# Antibody changes against a SnoaL-like protein

The target is a SnoaL-like domain-containing protein from Allokutzneria.

Target sequence: MAAEKKNFTVEVWADFWKDPLAATGGETVLADDIVGHWPGDPEPVRGLRDYTARIQRLLTEMPTLRLELLSHATSGDAVFLHYVARGTGVDGPFETQGMDRLTLRDGLVVENLIRYDEAVFTRALGRS

Starting antibody Fv, numbered sequentially along each chain: VH: QVQLQQSRAELARPGASVKMSCKASGYSFTGSIMQWVKQRPGQALEWIGYILPEDGFIKNNQKFKDKATLTADKSSSTAYMQLSSLTSDDSAVYYCARRRGRTIYWGQGTTLTVSS VL: DIVLTQSPAILSVTPGDSVSLSCRASQSVRELLHWYQQRSHESPRLLITYANERASGIPSRFSGNGSGTDFTLNINSVETEDFGMYFCQQFDLNQHTFGGGTKLEIK

Folding the sequences together gives this model.
Amino acid sequence: MAAEKKNFTVEVWADFWKDPLAATGGETVLADDIVGHWPGDPEPVRGLRDYTARIQRLLTEMPTLRLELLSHATSGDAVFLHYVARGTGVDGPFETQGMDRLTLRDGLVVENLIRYDEAVFTRALGRS
Amino acid sequence: QVQLQQSRAELARPGASVKMSCKASGYSFTGSIMQWVKQRPGQALEWIGYILPEDGFIKNNQKFKDKATLTADKSSSTAYMQLSSLTSDDSAVYYCARRRGRTIYWGQGTTLTVSS
Amino acid sequence: DIVLTQSPAILSVTPGDSVSLSCRASQSVRELLHWYQQRSHESPRLLITYANERASGIPSRFSGNGSGTDFTLNINSVETEDFGMYFCQQFDLNQHTFGGGTKLEIK
């Protein structure tokens, strides 16, 4: 049965990314019609199934990936999250900074605009 | 060359424990999970669990959570699996495997025979 | 728990035939599905990852399709080295599950 939805908080985001492999119930703060905008993608990712699949693929390929929240701000229905991403790539440890702009509707995330330096992840995966 | 070299075949008695190893060479030991897989003769592959050597995080198949203990030693690039309270059902070939790029490297397997 | 059911259990064919092997999941695994080949006395060999992406060095006669619950491995024009066992594996981060296998044997 589907898990009951819960209101998004910055703490939920931070707790998930501190240890994503151990996380449970992370999709309970996401709307079923969520839209994700990844850097370099010509089209957004639409719907909870495909959105969570994209996150799971990232963690499958980079299971060491952790995001540490550096700062955040709220403006209306938007939550801006500034973070550092760290992991271990093919040539050793890496880190880079990124930003998510979340849009909330009735306490659930309906949109995520994601911006980070895509080249750092490409190099870490050995896909130069 | 990327290799996963597994320890030699084991012969054990019921009730004993064994610890087998999987040594990685030719690329970074950290950065991806190491999974462990069981295969009894003529049977399907059975997932035991995985470990992330970077921090020791483990996911187990529930069936094996009290049977198999997974560890890793980053300094020697070696993952370990200890099997406890052995029975004849534990007689099998055990594999380690991990992803690199668009392939998965498999160890050669360690055969465990449990007999009285 | 996620169960993968492979069918048929045994598939008898003549070299040159084209075949399809089925893997059905008890719940959606999205595209997180591997296909492996295992010859007698050998370690498994990855053929397909993410349901339809050929692994490095795998001949083009192997292809995969499907998503969600229904997955197919296609082998166009079976060669003599292709006989052996074929397994699917779903690789969700919370559990990895194997199917029971399909034996591809010479008719």
């Amino acid at each position: 049965m589907a898990a009951e939805k819960k209101n998004f908080t910055v703490e939920v985001w931070a707790d998930f990314w501190k240890d994503p492999l151990a996380a449970t119930g992370g999709e309970t703060v996401l709307a079923d019609d969520i839209v994700g905008h990844w850097p370099g993608d010509p089209e957004p990712v639409r719907g909870l199934r495909d959105y969570t699949a994209r996150i799971q693929r990232l963690l499958t390929e980079m299971p060491t990936l952790r995001l540490e929240l550096l700062s955040h701000a709220t403006s209306g229905d938007a939550v801006f999250l500034h973070y550092v991403a760290r992991g271990t790539g093919v040539d050793g440890p890496f880190e880079t900074q990124g930003m998510d702009r979340l849009t909330l509707r009735d306490g659930l995330v309906v949109e995520n605009l994601i911006r980070y330096d895509e080249a750092v992840f490409t190099r870490a995966l050995g896909r130069s | 060359q990327v290799q996963l070299q597994q320890s030699r075949a084991e012969l054990a008695r019921p009730g004993a424990s064994v610890k087998m190893s999987c040594k990685a060479s030719g690329y970074s030991f950290t950065g991806s999970i190491m999974q462990w897989v069981k295969q009894r003769p003529g049977q399907a592959l059975e997932w035991i669990g995985y470990i992330l050597p970077e921090d020791g995080f483990i996911k187990n198949n529930q069936k094996f959570k009290d049977k198999a203990t997974l560890t890793a030693d980053k300094s020697s690039s070696t993952a370990y699996m200890q099997l406890s309270s052995l029975t004849s059902d534990d007689s099998a070939v055990y594999y380690c495997a991990r992803r690199r790029g668009r392939t998965i490297y498999w160890g050669q397997g360690t055969t465990l025979t449990v007999s009285s | 728990d996620i169960v993968l059911t492979q069918s048929p259990a045994i598939l008898s064919v003549t070299p040159g035939d084209s075949v399809s092997l089925s893997c059905r999941a008890s719940q959606s695994v999205r595209e997180l599905l591997h296909w492996y080949q295992q010859r007698s006395h050998e370690s498994p060999r990855l053929l397909i990852t993410y349901a339809n992406e050929r692994a490095s060095g795998i001949p083009s006669r192997f292809s995969g399709n499907g998503s969600g619950t229904d997955f197919t491995l296609n082998i166009n024009s079976v060669e003599t080295e292709d006989f052996g066992m074929y397994f699917c594996q779903q690789f969700d981060l919370n559990q990895h599950t194997f199917g029971g296998g399909t034996k591809l044997e010479i008719k």

Every structure and binding outcome described here is a computational prediction rather than a measurement.

## CDR-H2 and its neighbours

Q: What happens when the starting design takes VH F57Y and VL F91Y?

A: Predicted affinity falls sharply. VH Phe57 originally rests against the target's Leu21 and Ala22, and VL Phe91 against its Thr60. Each change adds just a hydroxyl, yet the model cannot place this candidate reliably, so neither can be singled out.

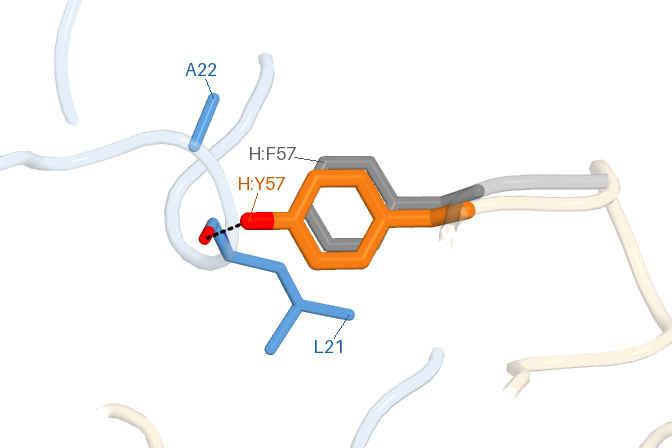
VH F57Y beside target Leu21 and Ala22, with the old side chain gray, the new one orange and target residues blue. These views use one predicted model apiece and draw its polar contacts as dashes; the text goes by what most predictions agree on, which may be fewer bonds.

Q: How does VH E54L, in CDR-H2, fare?

A: It is predicted to bind far worse. Glutamate lies against the target's Thr64 and hydrogen-bonds to its Thr88. Leucine keeps the first contact but cannot form the bond, and the antibody shifts position. This site seems to prefer a polar tip.

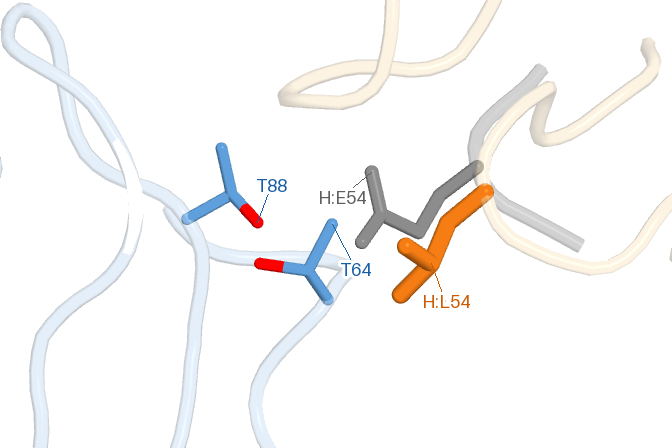
VH E54L with target Thr64 and Thr88.

Q: What does VH G31A do in CDR-H1?

A: Computed binding goes up. Glycine only grazes the target, whereas alanine settles against its loop residue Gly89, and VH Ser28 gains contact with target Val90. The added methyl probably fills a small gap. This candidate becomes the running best.

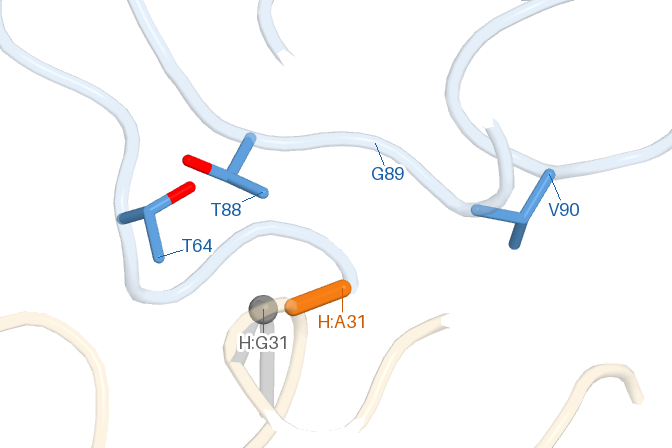
VH G31A with target Thr64, Thr88, Gly89 and Val90.

## Around the light chain and the target helix

Q: What comes of pairing VH R99L with VL S28D?

A: Predicted affinity holds about level, so neither is kept. VL Asp28 forms a salt bridge with the target's Arg49, which serine scarcely reached, while VH position 99 loses its faint touch on target Thr60. Hydrogen bonds from VL Tyr50 to target Glu61 and VL Asp92 to target Gln56 disappear, perhaps cancelling the new bridge.

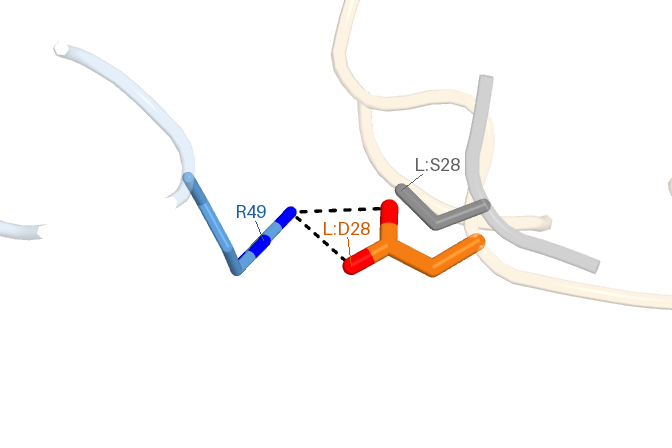
VL S28D with target Arg49.

Q: How about VH Y50L with VL E53I?

A: The result is a large predicted loss. Isoleucine cannot replace the salt bridge between VL Glu53 and the target's Arg57, while VH position 50 is marginal before and after. The pose moves, and VH contacts with target Thr64, Gly89 and Val90 are lost. The missing charge pair is a plausible cause, though untested alone.

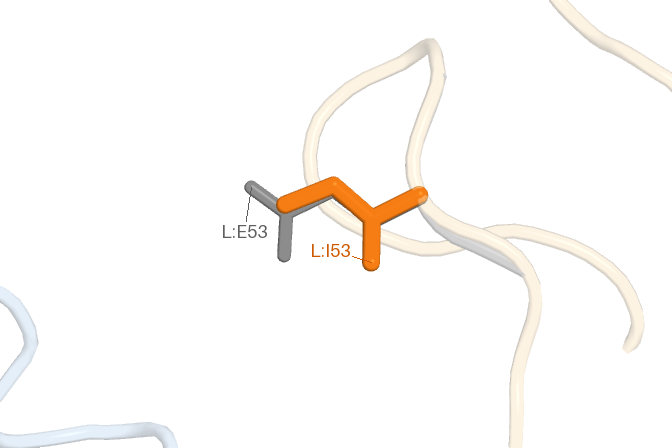
VL E53I, with the earlier binder overlaid on the new pose and no target residue near enough to draw.

Q: Where does VL L32V, in CDR-L1, lead?

A: This candidate is much less likely to bind, by the model. Leucine leans on Gln56 in the target's helix, and with valine no dependable pose emerges. Valine is shorter and branches nearer the backbone, so reach and shape may both matter.

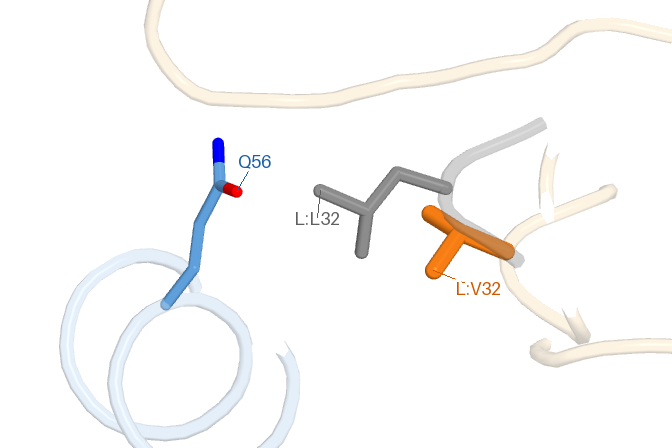
VL L32V with target Gln56.

Q: What follows from VH L52T and VL S28L?

A: Computed binding drops steeply, and the running best stands. VH Leu52 covers the target's Pro63 and Thr64, but the smaller, more polar threonine leaves them and merely brushes target Leu21. VH Glu54 also loses its bond to target Thr88. VL position 28 stays marginal, so the uncovered loop is the likelier cause.

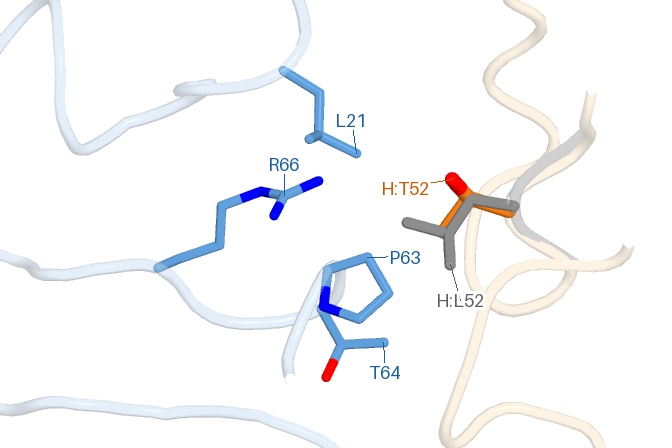
VH L52T with target Leu21, Pro63, Thr64 and Arg66.

Q: What is the effect of VH R100G with VL R30T?

A: Predicted affinity rises, and both are carried forward. VL Thr30 gives up arginine's hydrogen bond to the target's Thr52, but keeps its Ala53 contact and adds Arg49. VH position 100 lets go of target Val90, VH Arg99 reaches target Glu61, and VH Arg102 no longer sits close to target Arg57. Less positive charge facing an arginine-bearing helix may help, though the two changes cannot be separated.

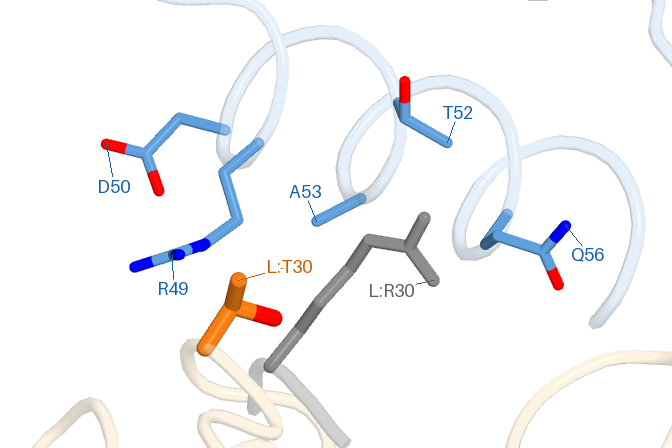
VL R30T with target Arg49, Asp50, Thr52, Ala53 and Gln56.

Q: How do VH T30H and VL Y50N perform?

A: The pair is predicted to bind much worse. VL Tyr50 lies across the target's Arg57 and Glu61 and hydrogen-bonds to the latter, while asparagine hardly reaches Arg57. VH His30 gains contact with target Thr88, but its neighbours lose target Gly89 and Val90. Either the missing ring or a disturbed CDR-H1 could be responsible.

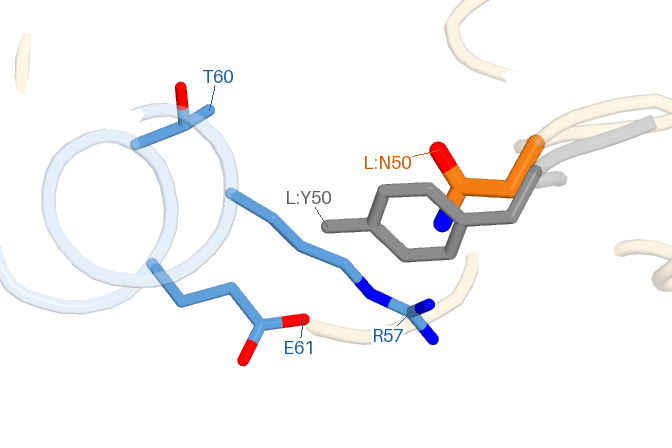
VL Y50N with target Arg57, Thr60 and Glu61.

## The Leu21 patch and the heavy-chain loops

Q: What does VH F57Y do alone?

A: Computed binding is essentially unchanged, and the change is not kept. Tyrosine preserves the contacts with target Leu21 and Ala22 and adds a hydrogen bond to the Leu21 backbone. VH Glu54 loses its bond to target Thr88, so that bond alone may not explain the E54L result. Suspicion for the first candidate now falls on VL F91Y, although the background has since changed.

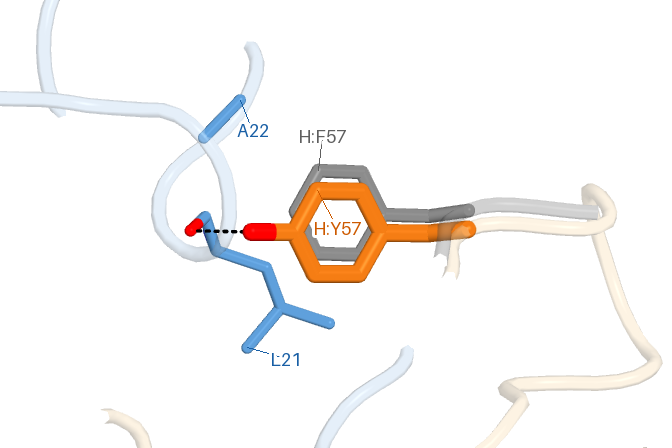
VH F57Y with target Leu21 and Ala22.

Q: And VH I33S together with VH F57I?

A: Predicted affinity falls. Serine barely reaches the target's Pro63, which isoleucine covered, and VH Ile57 holds target Leu21 but not Ala22. Hydrogen bonds to target Thr88 and Gln56 also go. Reduced nonpolar coverage at either position could account for the loss.

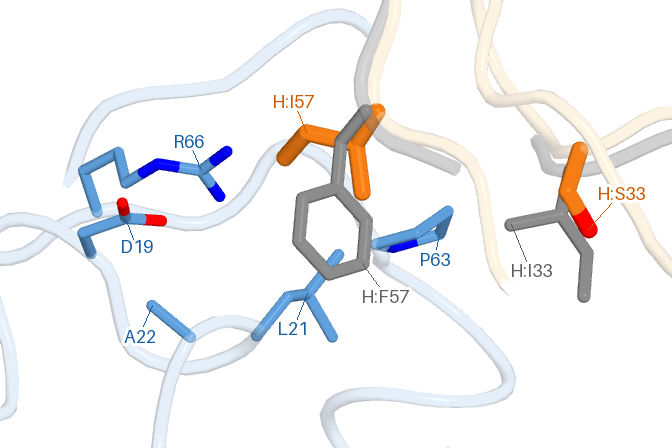
VH F57I and I33S with target Asp19, Leu21, Ala22, Pro63 and Arg66.

Q: What does VL L93I do in CDR-L3?

A: There is no clear predicted gain or loss, and leucine stays. Both isomers nestle against the target's Leu21, Gln56 and Leu59 and make a backbone hydrogen bond to Gln56. Nonpolar bulk appears to matter more here than branching.

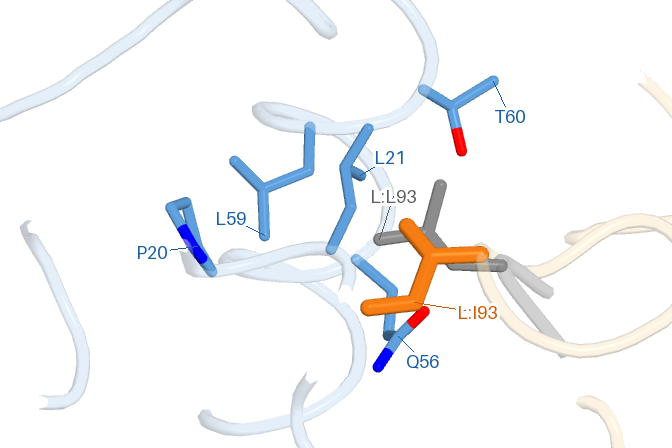
VL L93I with target Pro20, Leu21, Gln56, Leu59 and Thr60.

Q: What results from VH I33L with VH G101A?

A: This candidate is more likely to bind, by the model, and becomes the running best. VH Leu33 retains the contact with target Pro63. In CDR-H3, where glycine only skimmed target Arg127, alanine meets target Gly126 and forms a backbone hydrogen bond to Arg127. The new contacts point to G101A, but neither change is tested alone.

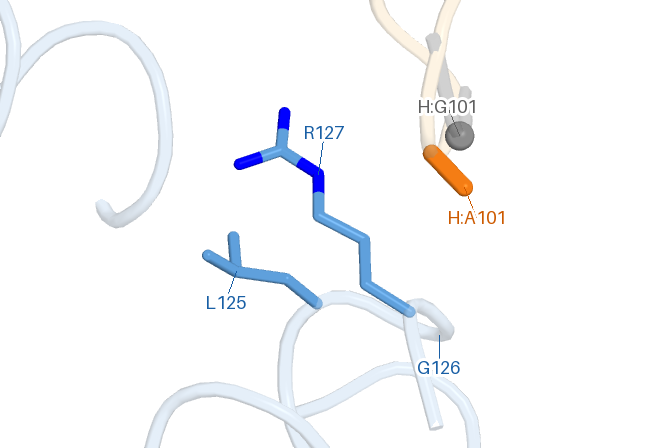
VH G101A with target Leu125, Gly126 and Arg127.

Q: What happens with VH L52A and VH F57R?

A: Computed binding goes far down, and both are discarded. Alanine, like threonine earlier, abandons the target's Pro63 and Thr64. VH Arg57 trades the ring's packing for a salt bridge to target Asp19, but also approaches the like-charged target Arg66. VL Leu32 loses target Gln56. The bridge apparently cannot repay these costs.

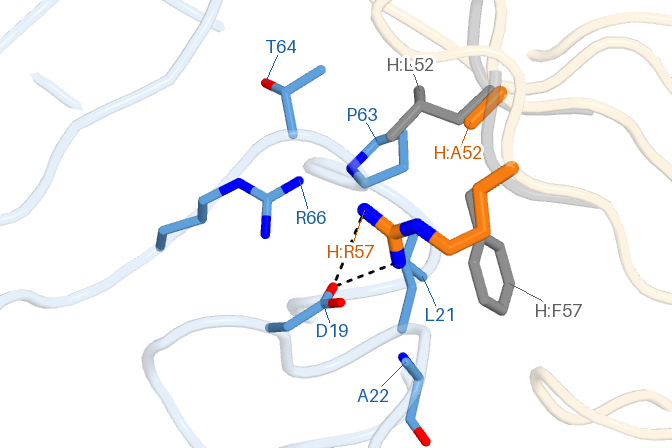
VH F57R and L52A with target Asp19, Leu21, Ala22, Pro63, Thr64 and Arg66.

## What the target wants

The best design carries VH G31A, I33L, R100G and G101A with VL R30T. Its interface is confidently modelled, and it is predicted to bind far better than the start.

Final sequence: VH: QVQLQQSRAELARPGASVKMSCKASGYSFTASLMQWVKQRPGQALEWIGYILPEDGFIKNNQKFKDKATLTADKSSSTAYMQLSSLTSDDSAVYYCARRGARTIYWGQGTTLTVSS VL: DIVLTQSPAILSVTPGDSVSLSCRASQSVTELLHWYQQRSHESPRLLITYANERASGIPSRFSGNGSGTDFTLNINSVETEDFGMYFCQQFDLNQHTFGGGTKLEIK

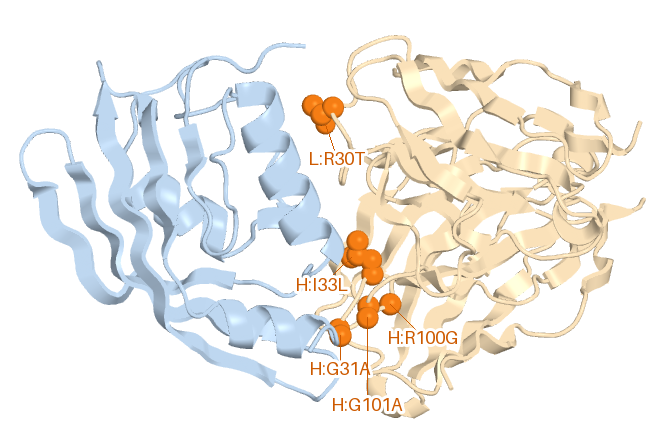
The final complex, with the target pale blue, the binder pale orange and side chains that differ from the start as orange spheres.

The predictions favor substantial nonpolar side chains at the core: VH Leu33 and Leu52 on the target's Pro63 loop, an aromatic ring at VH 57 on Leu21 and Ala22, and VL Leu32, Phe91 and leucine or isoleucine at VL 93 along the helix from Gln56 to Thr60.

They also favor retaining the polar partners: VH Glu54 with target Thr88, VL Tyr50 with target Glu61, and VL Glu53 with target Arg57. VH Asp55 pairs with target Arg66, though it is never varied. At the edges, the predicted gains come with small residues: alanine at VH 31 and 101, glycine at VH 100 and threonine at VL 30.

The predictions argue against shrinking the core side chains, making those glutamates nonpolar or giving up packing for a salt bridge, and they cast doubt on a hydroxyl at VL 91.